Designing a minibinder against a PIN family toxin

The surface this binder covers is mostly helical, with a cluster of acidic side chains, a hydrophobic stretch, and a segment where arginine sits near aromatic rings. It belongs to a putative PIN family toxin from a Betaproteobacteria toxin-antitoxin system.

Target sequence: MPAVQVRHGGRRGAPAPAAGMSQPPVVVLDTNVVLDVFLFADPASQPVRDGLAEGRLDWIATPHMRNELERVLDYAQLVPRLAFYGLTPAAILQKFDRHARIVEPAPKIGFSCKDPDDQVFIDLAAAHRAQLLSKDRAVLCMRKRLAGLGVTVGTVLDTAAVDPAVLLPAR

Starting binder, 65 residues in three helices: GPFDKINLTKEERELFERQYKFLEEKLKGKSPSIRKAIMYMLVKIAENPESRKKELEYLRKKFSQ

The predicted pose of the binder on its target:
Amino acid sequence: MPAVQVRHGGRRGAPAPAAGMSQPPVVVLDTNVVLDVFLFADPASQPVRDGLAEGRLDWIATPHMRNELERVLDYAQLVPRLAFYGLTPAAILQKFDRHARIVEPAPKIGFSCKDPDDQVFIDLAAAHRAQLLSKDRAVLCMRKRLAGLGVTVGTVLDTAAVDPAVLLPAR
Amino acid sequence: GPFDKINLTKEERELFERQYKFLEEKLKGKSPSIRKAIMYMLVKIAENPESRKKELEYLRKKFSQ
Repeated sequence: MPAVQVRHGGRRGAPAPAAGMSQPPVVVLDTNVVLDVFLFADPASQPVRDGLAEGRLDWIATPHMRNELERVLDYAQLVPRLAFYGLTPAAILQKFDRHARIVEPAPKIGFSCKDPDDQVFIDLAAAHRAQLLSKDRAVLCMRKRLAGLGVTVGTVLDTAAVDPAVLLPAR
Repeated sequence: GPFDKINLTKEERELFERQYKFLEEKLKGKSPSIRKAIMYMLVKIAENPESRKKELEYLRKKFSQ
């Protein structure tokens, strides 16, 4: 019997899967995709919002990624104008904390991203064989190489990987 | 430019490009990821008609002084 895994991080509305059930697919979101999901409510990110709200995605992030988001949200030139959309930095960070599972940083893989600040997202996705969402061309150009490591790279969620039938327990 | 794919008038494009340059200078010394995220926010604001309108109201006041 595999052990029942208790999720780390924020509170979950859904119960932990029963013993023998598969885990939700793992996703890694770069900072701009997090903004699309929670700040801009980008229509293309709706499957991510739905999957997180329904417990169908396991979004992982490191403490550094949270710190980066916090610093981005605190930058004064843009933040006050965004309040007109009914959103504050605190509300966005609360959504991060509610939905993301904080994990340790991953070791660097054998492929280097041209943008070194994106390397941490790539390394994490590779260690967890995750779906990596990014709009950065430096990341997207690595798509085939990352596929060889089990990482699905795209700008939008691959909904076939999150089909509820895929999440049902093997019996 | 960063706003080439957005349908802006000449005045609107000039204002957004001035703000883009202002932010580039203000963000000197910040990590590339912070600079990238803030510039992405400005582009997203310009793309959406409602946020574009509100940002232009601010930019007209800011750059008229």

All structures and effects here come from comparing computer predictions, and none is measured. Each mutant is made from the best design so far, called the parent, and every change is in the binder.

1. Lys54Glu reverses a charge on helix 3, where the lysine rests against target Phe84. Predicted binding is stronger, and this becomes the parent. Glu54 keeps the Phe84 contact, and binder Ser51 joins it. A negative charge may sit better near target Arg81, although no salt bridge appears.

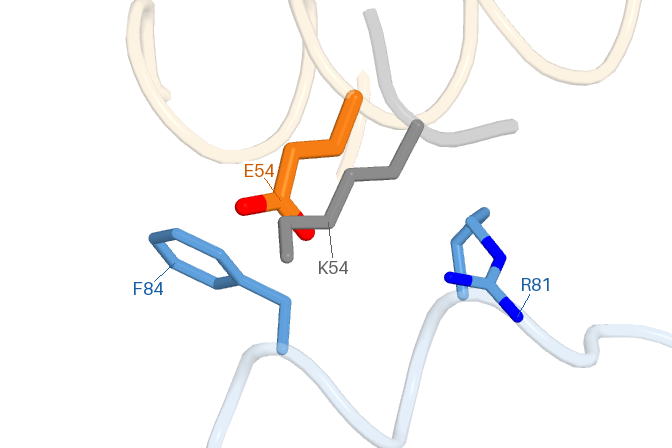
Lys54Glu beside target Arg81 and Phe84, with the old side chain gray, the new one orange and target residues blue. These views use one predicted model apiece and draw its polar contacts as dashes; the text counts only contacts that most of the models share.

2. Ile45Ser replaces a helix 2 side chain that touches target Leu82. Predicted affinity decreases sharply. The serine meets target Arg81 instead, while binder Met41 loses target Leu82 and binder Ser51 loses target Tyr85. In this parent, the isoleucine's nonpolar bulk probably supports the surrounding packing.

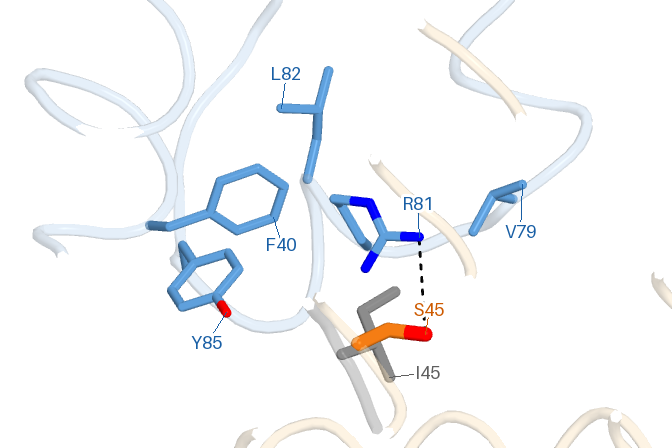
Ile45Ser with target Arg81, Leu82 and Tyr85.

3. Leu42Tyr alters a helix 2 residue with no lasting target contact, and Tyr58Phe removes the hydroxyl from a helix 3 ring lying against target Pro80 and Arg81. The pair is predicted to stabilize the complex, so both are carried forward. Tyr42 only grazes target Val79, Phe58 stays on Arg81, and binder Glu54 shifts onto that arginine. Binder Ile45 and Asn48 gain target Tyr85 and Phe84, respectively. The patch may fit better overall, but neither change can be credited alone.

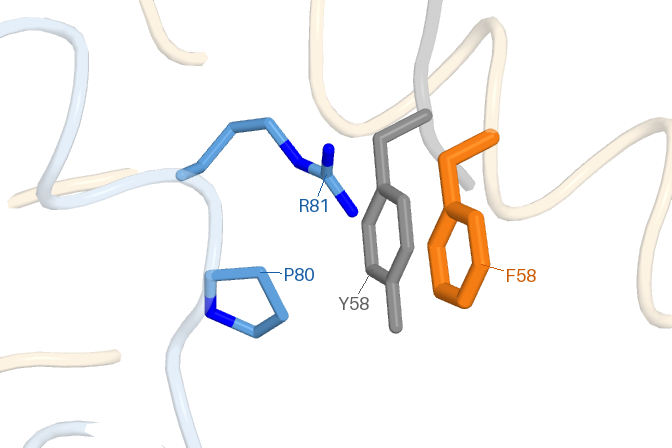
Tyr58Phe next to target Pro80 and Arg81.

4. Lys36Trp and Tyr40Leu both fall on helix 2. Lys36 forms salt bridges with target Asp115, Asp118 and Asp136, while Tyr40 touches target Asn32 and hydrogen bonds to target Asp36 and Lys135. This mutant is expected to be a much weaker binder. It cannot be placed reliably on the target, plausibly because the replacements supply neither the charge nor the hydroxyl this polar area favors.

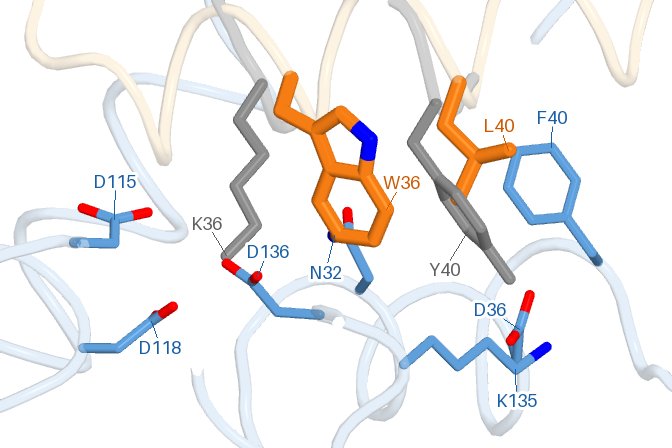
Lys36Trp and Tyr40Leu among target Asp36, Asp115, Asp118, Lys135 and Asp136.

5. Ser33Phe, Met41Ile and Lys44Arg run along helix 2. Ser33 hydrogen bonds to target Glu68 and Asp117; Met41 nestles among target Leu35, Phe40, Ala76 and Leu82; and Lys44 pairs with target Asp36 and Asp42. Predicted binding is far weaker. Arg44 preserves the salt bridges, but Phe33 trades the Glu68 hydrogen bond for extra packing, and Ile41 misses Ala76 and Leu82. Either loss could be responsible.

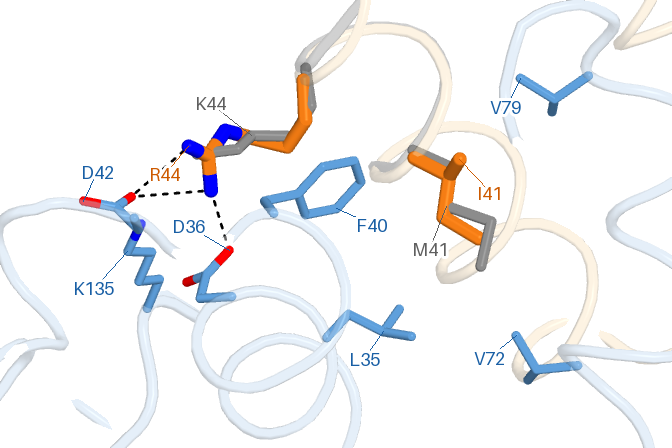
Met41Ile and Lys44Arg with target Leu35, Asp36, Phe40 and Asp42.

6. Leu27Tyr, Tyr40Leu and Glu50Gln change one residue in each helix. Leu27 touches target Leu78, Tyr40 bonds to target Asp36 and Lys135, and Glu50 lies against target Phe84. The combination is predicted to destabilize the complex greatly. No dependable bound arrangement emerges. Tyr40Leu, shared with mutant 4, is a suspect because leucine's side chain cannot hydrogen bond.

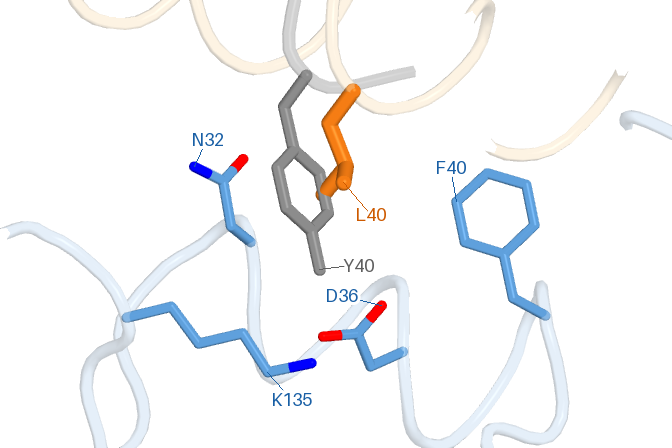
Tyr40Leu with target Asn32, Asp36, Phe40 and Lys135.

7. Lys26Leu, Lys44Met and Asn48Asp come together. Lys26 on helix 1 brushes target Leu78, Lys44 bridges target Asp36 and Asp42, and the loop residue Asn48 touches target Phe84. The mutant is predicted to bind much more weakly, and its position on the target is uncertain. Each change makes the binder more negative, which likely suits this acidic surface poorly.

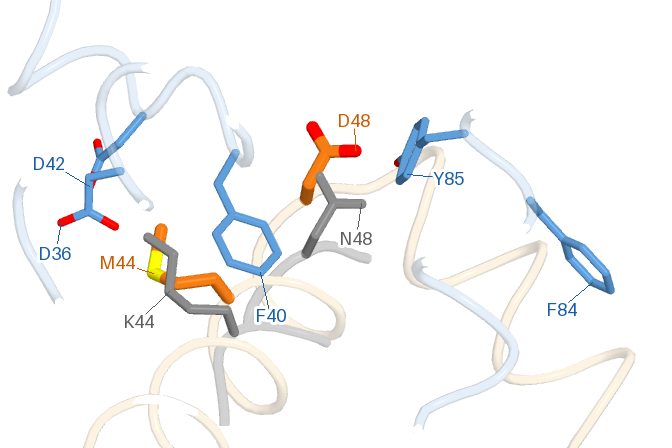
Lys44Met and Asn48Asp near target Asp36, Asp42 and Phe84.

8. Ser33Tyr, Lys36His and Ala37Tyr put rings early in helix 2. Ser33 contacts target Glu68 and Asp117, Lys36 the target's aspartate cluster, and Ala37 target Val72. Predicted affinity decreases steeply. Tyr33 makes none of the serine's hydrogen bonds, and His36 bonds to target Asn32 in place of the salt bridges. Tyr37 adds packing with target Thr31 and Asn32, apparently without making up for these losses.

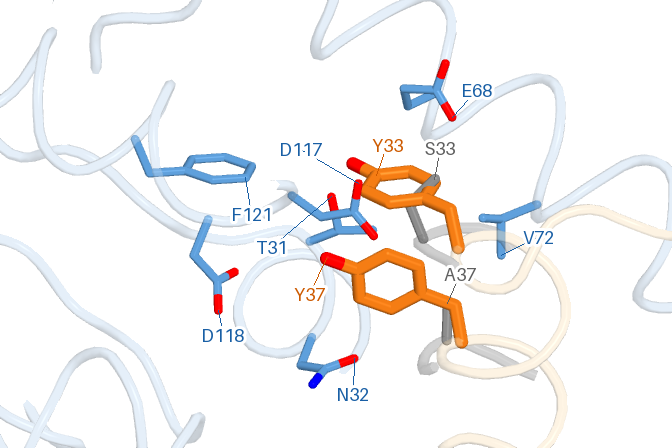
Ser33Tyr and Ala37Tyr with target Thr31, Asn32, Glu68, Val72 and Asp117.

9. Leu23Met changes a helix 1 contact with target Leu78, and Met41Gln changes the residue seated in the patch around target Leu35 and Phe40. Predicted binding is much weaker, with no trustworthy placement to inspect. Burying a polar amide among hydrophobic side chains is a likely cost, though Met23 may contribute.

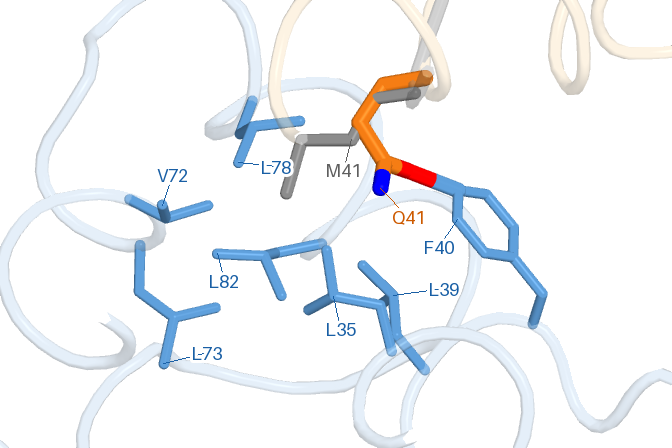
Met41Gln among target Leu35, Leu39, Phe40 and Leu82.

10. Ile45Ser returns in the current parent, where the isoleucine touches target Arg81, Leu82 and Tyr85. It is again predicted to destabilize the complex severely. Serine only skims target Phe40, Val79 and Tyr85, and binder Phe58 loses Arg81, suggesting that little here compensates for the missing bulk.

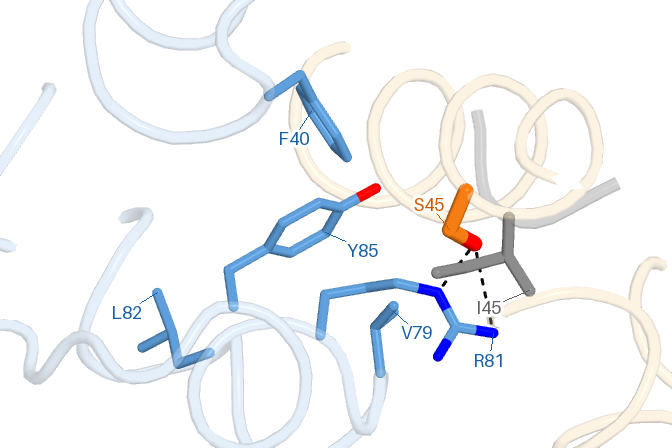
Ile45Ser with target Phe40, Val79, Leu82 and Tyr85.

11. Ile45Asp puts a charge at that same contact with target Arg81, Leu82 and Tyr85. A far weaker binder is expected. Asp45 gains a salt bridge to Arg81 and a hydrogen bond to Tyr85, but neither it nor binder Met41 reaches Leu82. The new bonds probably cannot repay the lost packing and the cost of stripping water from a carboxylate.

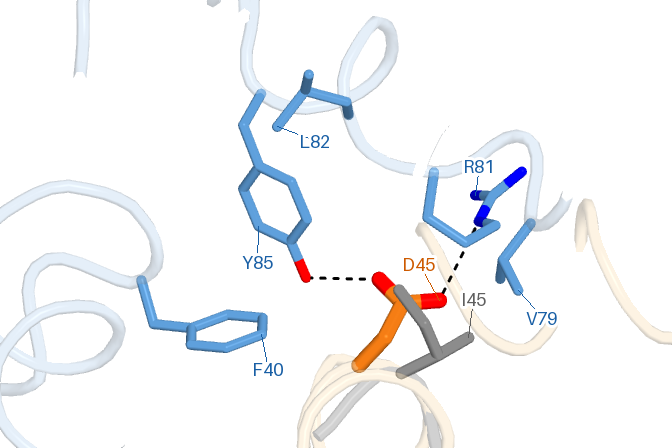
Ile45Asp beside target Arg81, Leu82 and Tyr85.

12. Phe58Trp enlarges the ring resting on target Arg81. Predicted affinity is essentially unchanged, and the parent keeps Phe58. Tryptophan makes the same contact, so the extra ring area seems to add little.

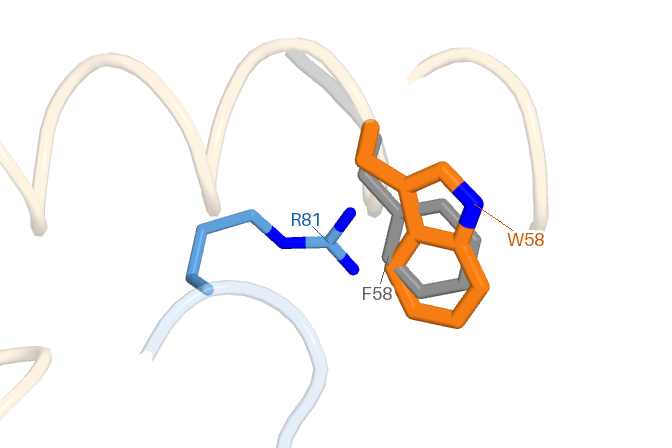
Phe58Trp against target Arg81.

13. Lys36Tyr, Ile38Phe and Tyr40Lys alter helix 2. Lys36 faces the target's aspartate cluster, Ile38 touches target Tyr75, and Tyr40 bonds to target Asp36 and Lys135. Predicted binding is far weaker. The bound geometry is unresolved, but a lysine at binder position 40 apparently cannot stand in for the one at 36 in this combination.

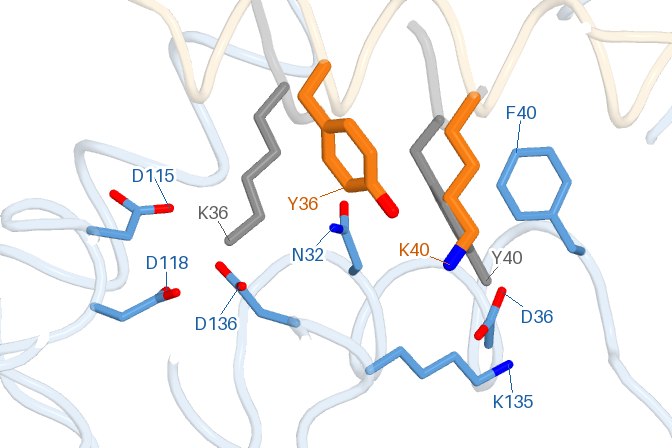
Tyr40Lys and Lys36Tyr with target Asp36, Asp115, Asp118, Lys135 and Asp136.

14. Leu27Asn, Pro32Asn and Phe58Val replace residues that respectively touch target Leu78, graze target Asp117 and lie on target Arg81. The mutant is predicted to bind much more weakly. Asn32, on helix 2, hydrogen bonds to target Asp115 and Asp117, but Asn27 has no stable partner and Val58 hardly reaches Arg81. Lost packing probably outweighs the polar gains.

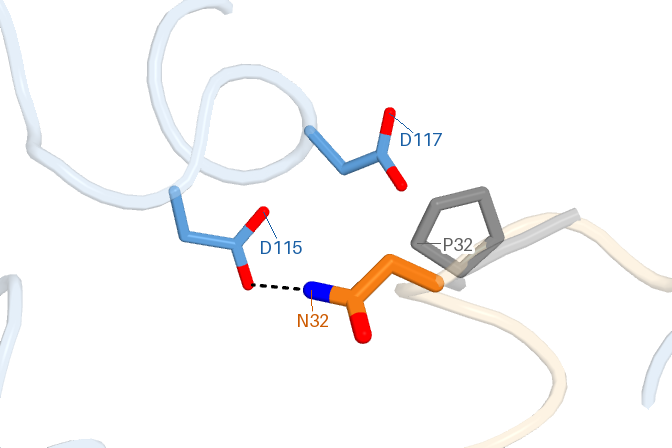
Pro32Asn near target Asp115 and Asp117.

15. Lys36Val changes only the residue that pairs with target Asp115, Asp118 and Asp136. Predicted affinity decreases greatly. Valine just brushes target Asn32, and the salt bridges vanish. This is the cleanest evidence that the cluster favors a long, positively charged side chain.

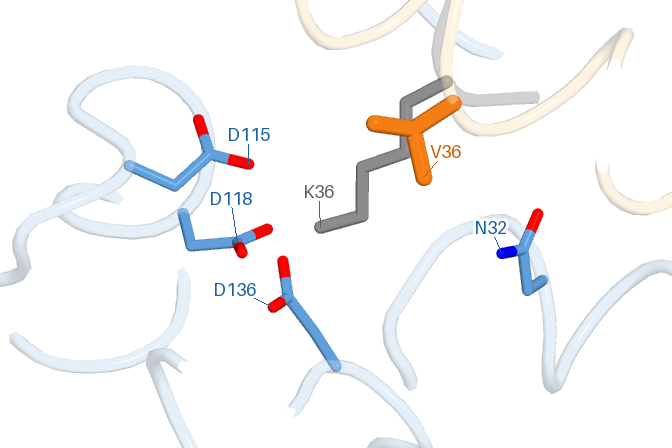
Lys36Val with target Asn32, Asp115, Asp118 and Asp136.

16. Gln19Tyr, Ile45Ser and Glu55Gln span the three helices. Gln19 has no regular target contact, Ile45 touches target Arg81, Leu82 and Tyr85, and Glu55 forms a salt bridge with Arg81. The mutant is predicted to bind more tightly and becomes the parent. Tyr19 and Gln55 hydrogen bond to the target backbone at Leu78 and Pro80, respectively, and both press against Pro80, as does binder Tyr42. Ser45 touches target Phe40 and bonds through its backbone to Tyr85. Since Ile45Ser alone was costly, its companions presumably compensate, perhaps by seating the binder so that a small residue fits.

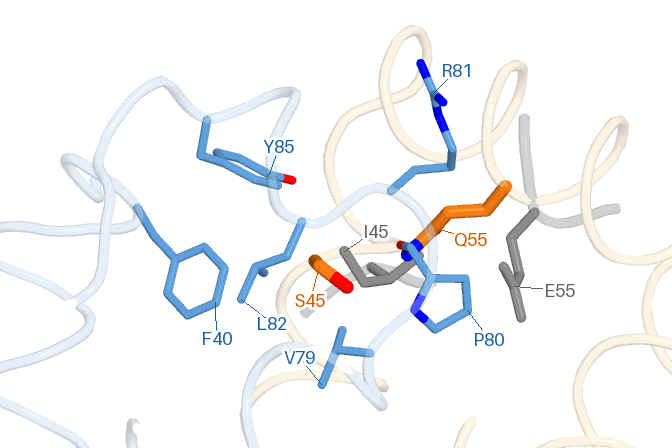
Ile45Ser and Glu55Gln with target Phe40, Pro80, Arg81 and Tyr85.

17. Leu27Asp changes a contact with target Leu78, and Tyr42Trp enlarges the ring now on target Val79 and Pro80. Together they are predicted to destabilize the complex markedly. Asp27 hydrogen bonds to target Tyr75, Trp42 shifts to target Leu78 and Arg81, and binder Tyr19 loses its hold on Leu78 and Pro80. Either the charge or the larger ring may upset the fit along this segment.

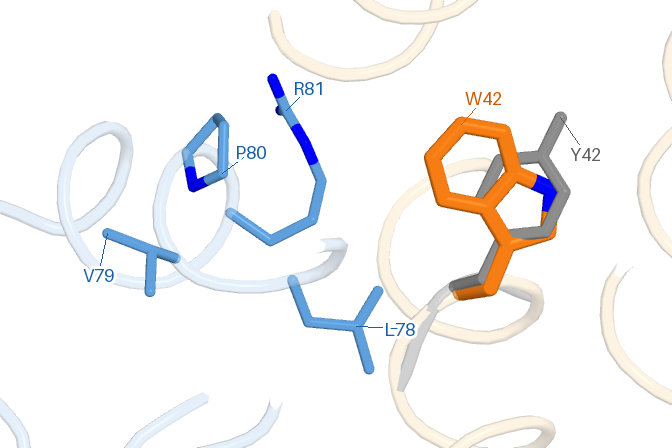
Tyr42Trp along target Leu78, Val79, Pro80 and Arg81.

18. Pro32Ala, Ser45Asp and Phe58Tyr are combined. Pro32 skims target Asp117, Ser45 touches target Phe40 and Tyr85, and Phe58 covers target Pro80 and Arg81. This is expected to be a much weaker binder. Ala32 remains marginal, Asp45 leaves Phe40 and pairs with Arg81, and Tyr58 disengages. Mutant 11 points toward the aspartate, though it is not isolated here.

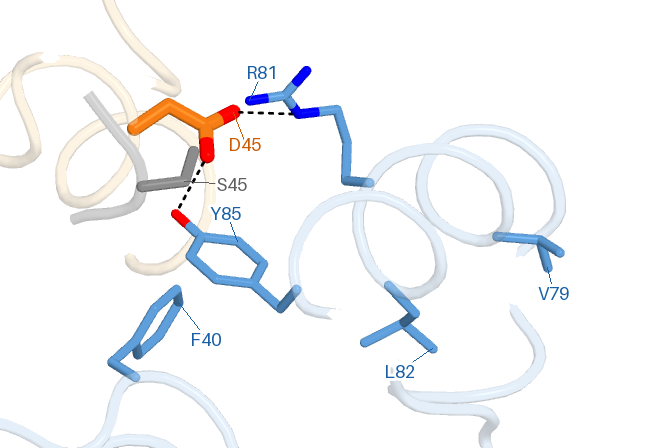
Ser45Asp with target Phe40, Arg81 and Tyr85.

19. Lys36Met, Lys44Leu and Phe58Met replace, in order, the partners of the target's aspartate cluster, its Phe40 and Asp42, and its Pro80 and Arg81. Predicted binding is far weaker. All the new side chains still touch the target, but the lysines' salt bridges are gone. Methionine is nearly as long as lysine, which suggests that reach without charge is insufficient.

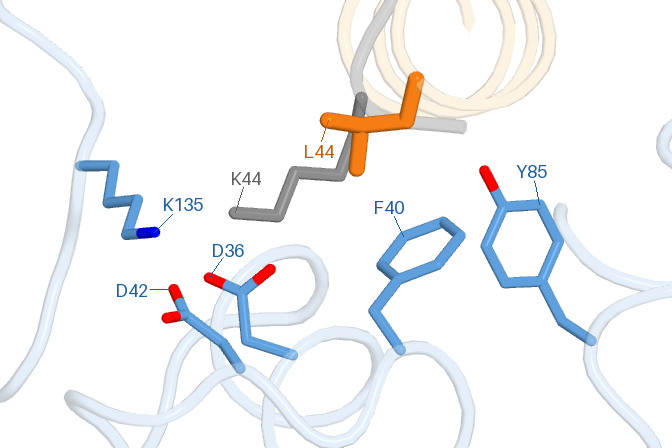
Lys44Leu near target Asp36, Phe40 and Asp42.

The best design is mutant 16, which carries Gln19Tyr, Leu42Tyr, Ile45Ser, Lys54Glu, Glu55Gln and Tyr58Phe. Its interface is modelled with confidence, and its predicted binding is much stronger than that of the starting binder.

Final sequence: GPFDKINLTKEERELFERYYKFLEEKLKGKSPSIRKAIMYMYVKSAENPESRKEQLEFLRKKFSQ

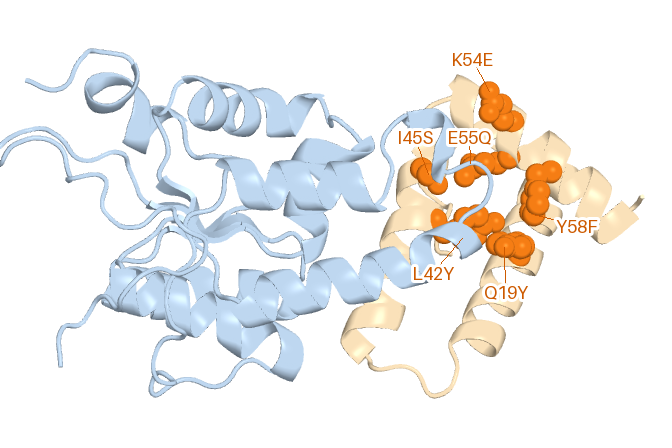
The final complex, with the target pale blue, the binder pale orange and side chains that differ from the start as orange spheres.

The predictions favor a binder anchored by helix 2, most clearly through a lysine at position 36 that reaches target Asp115, Asp118 and Asp136. Evidence from combined changes also supports a small polar residue at 33, a hydrogen-bonding tyrosine at 40, a flexible hydrophobic methionine at 41 and a positive charge at 44.

Around that anchor, they favor covering the target from Leu78 to Tyr85. The binder does this with leucines at 23 and 27, tyrosines at 19 and 42, glutamate at 54, glutamine at 55 and an aromatic ring at 58, where phenylalanine suffices. Position 45 depends on context: isoleucine is preferred to serine as a single change, and serine succeeds only alongside Tyr19 and Gln55.

The predictions argue against removing the positive charges at binder positions 36 and 44, putting aspartate at 45, crowding the start of helix 2 with rings, or giving up hydrophobic packing for a lone new polar contact.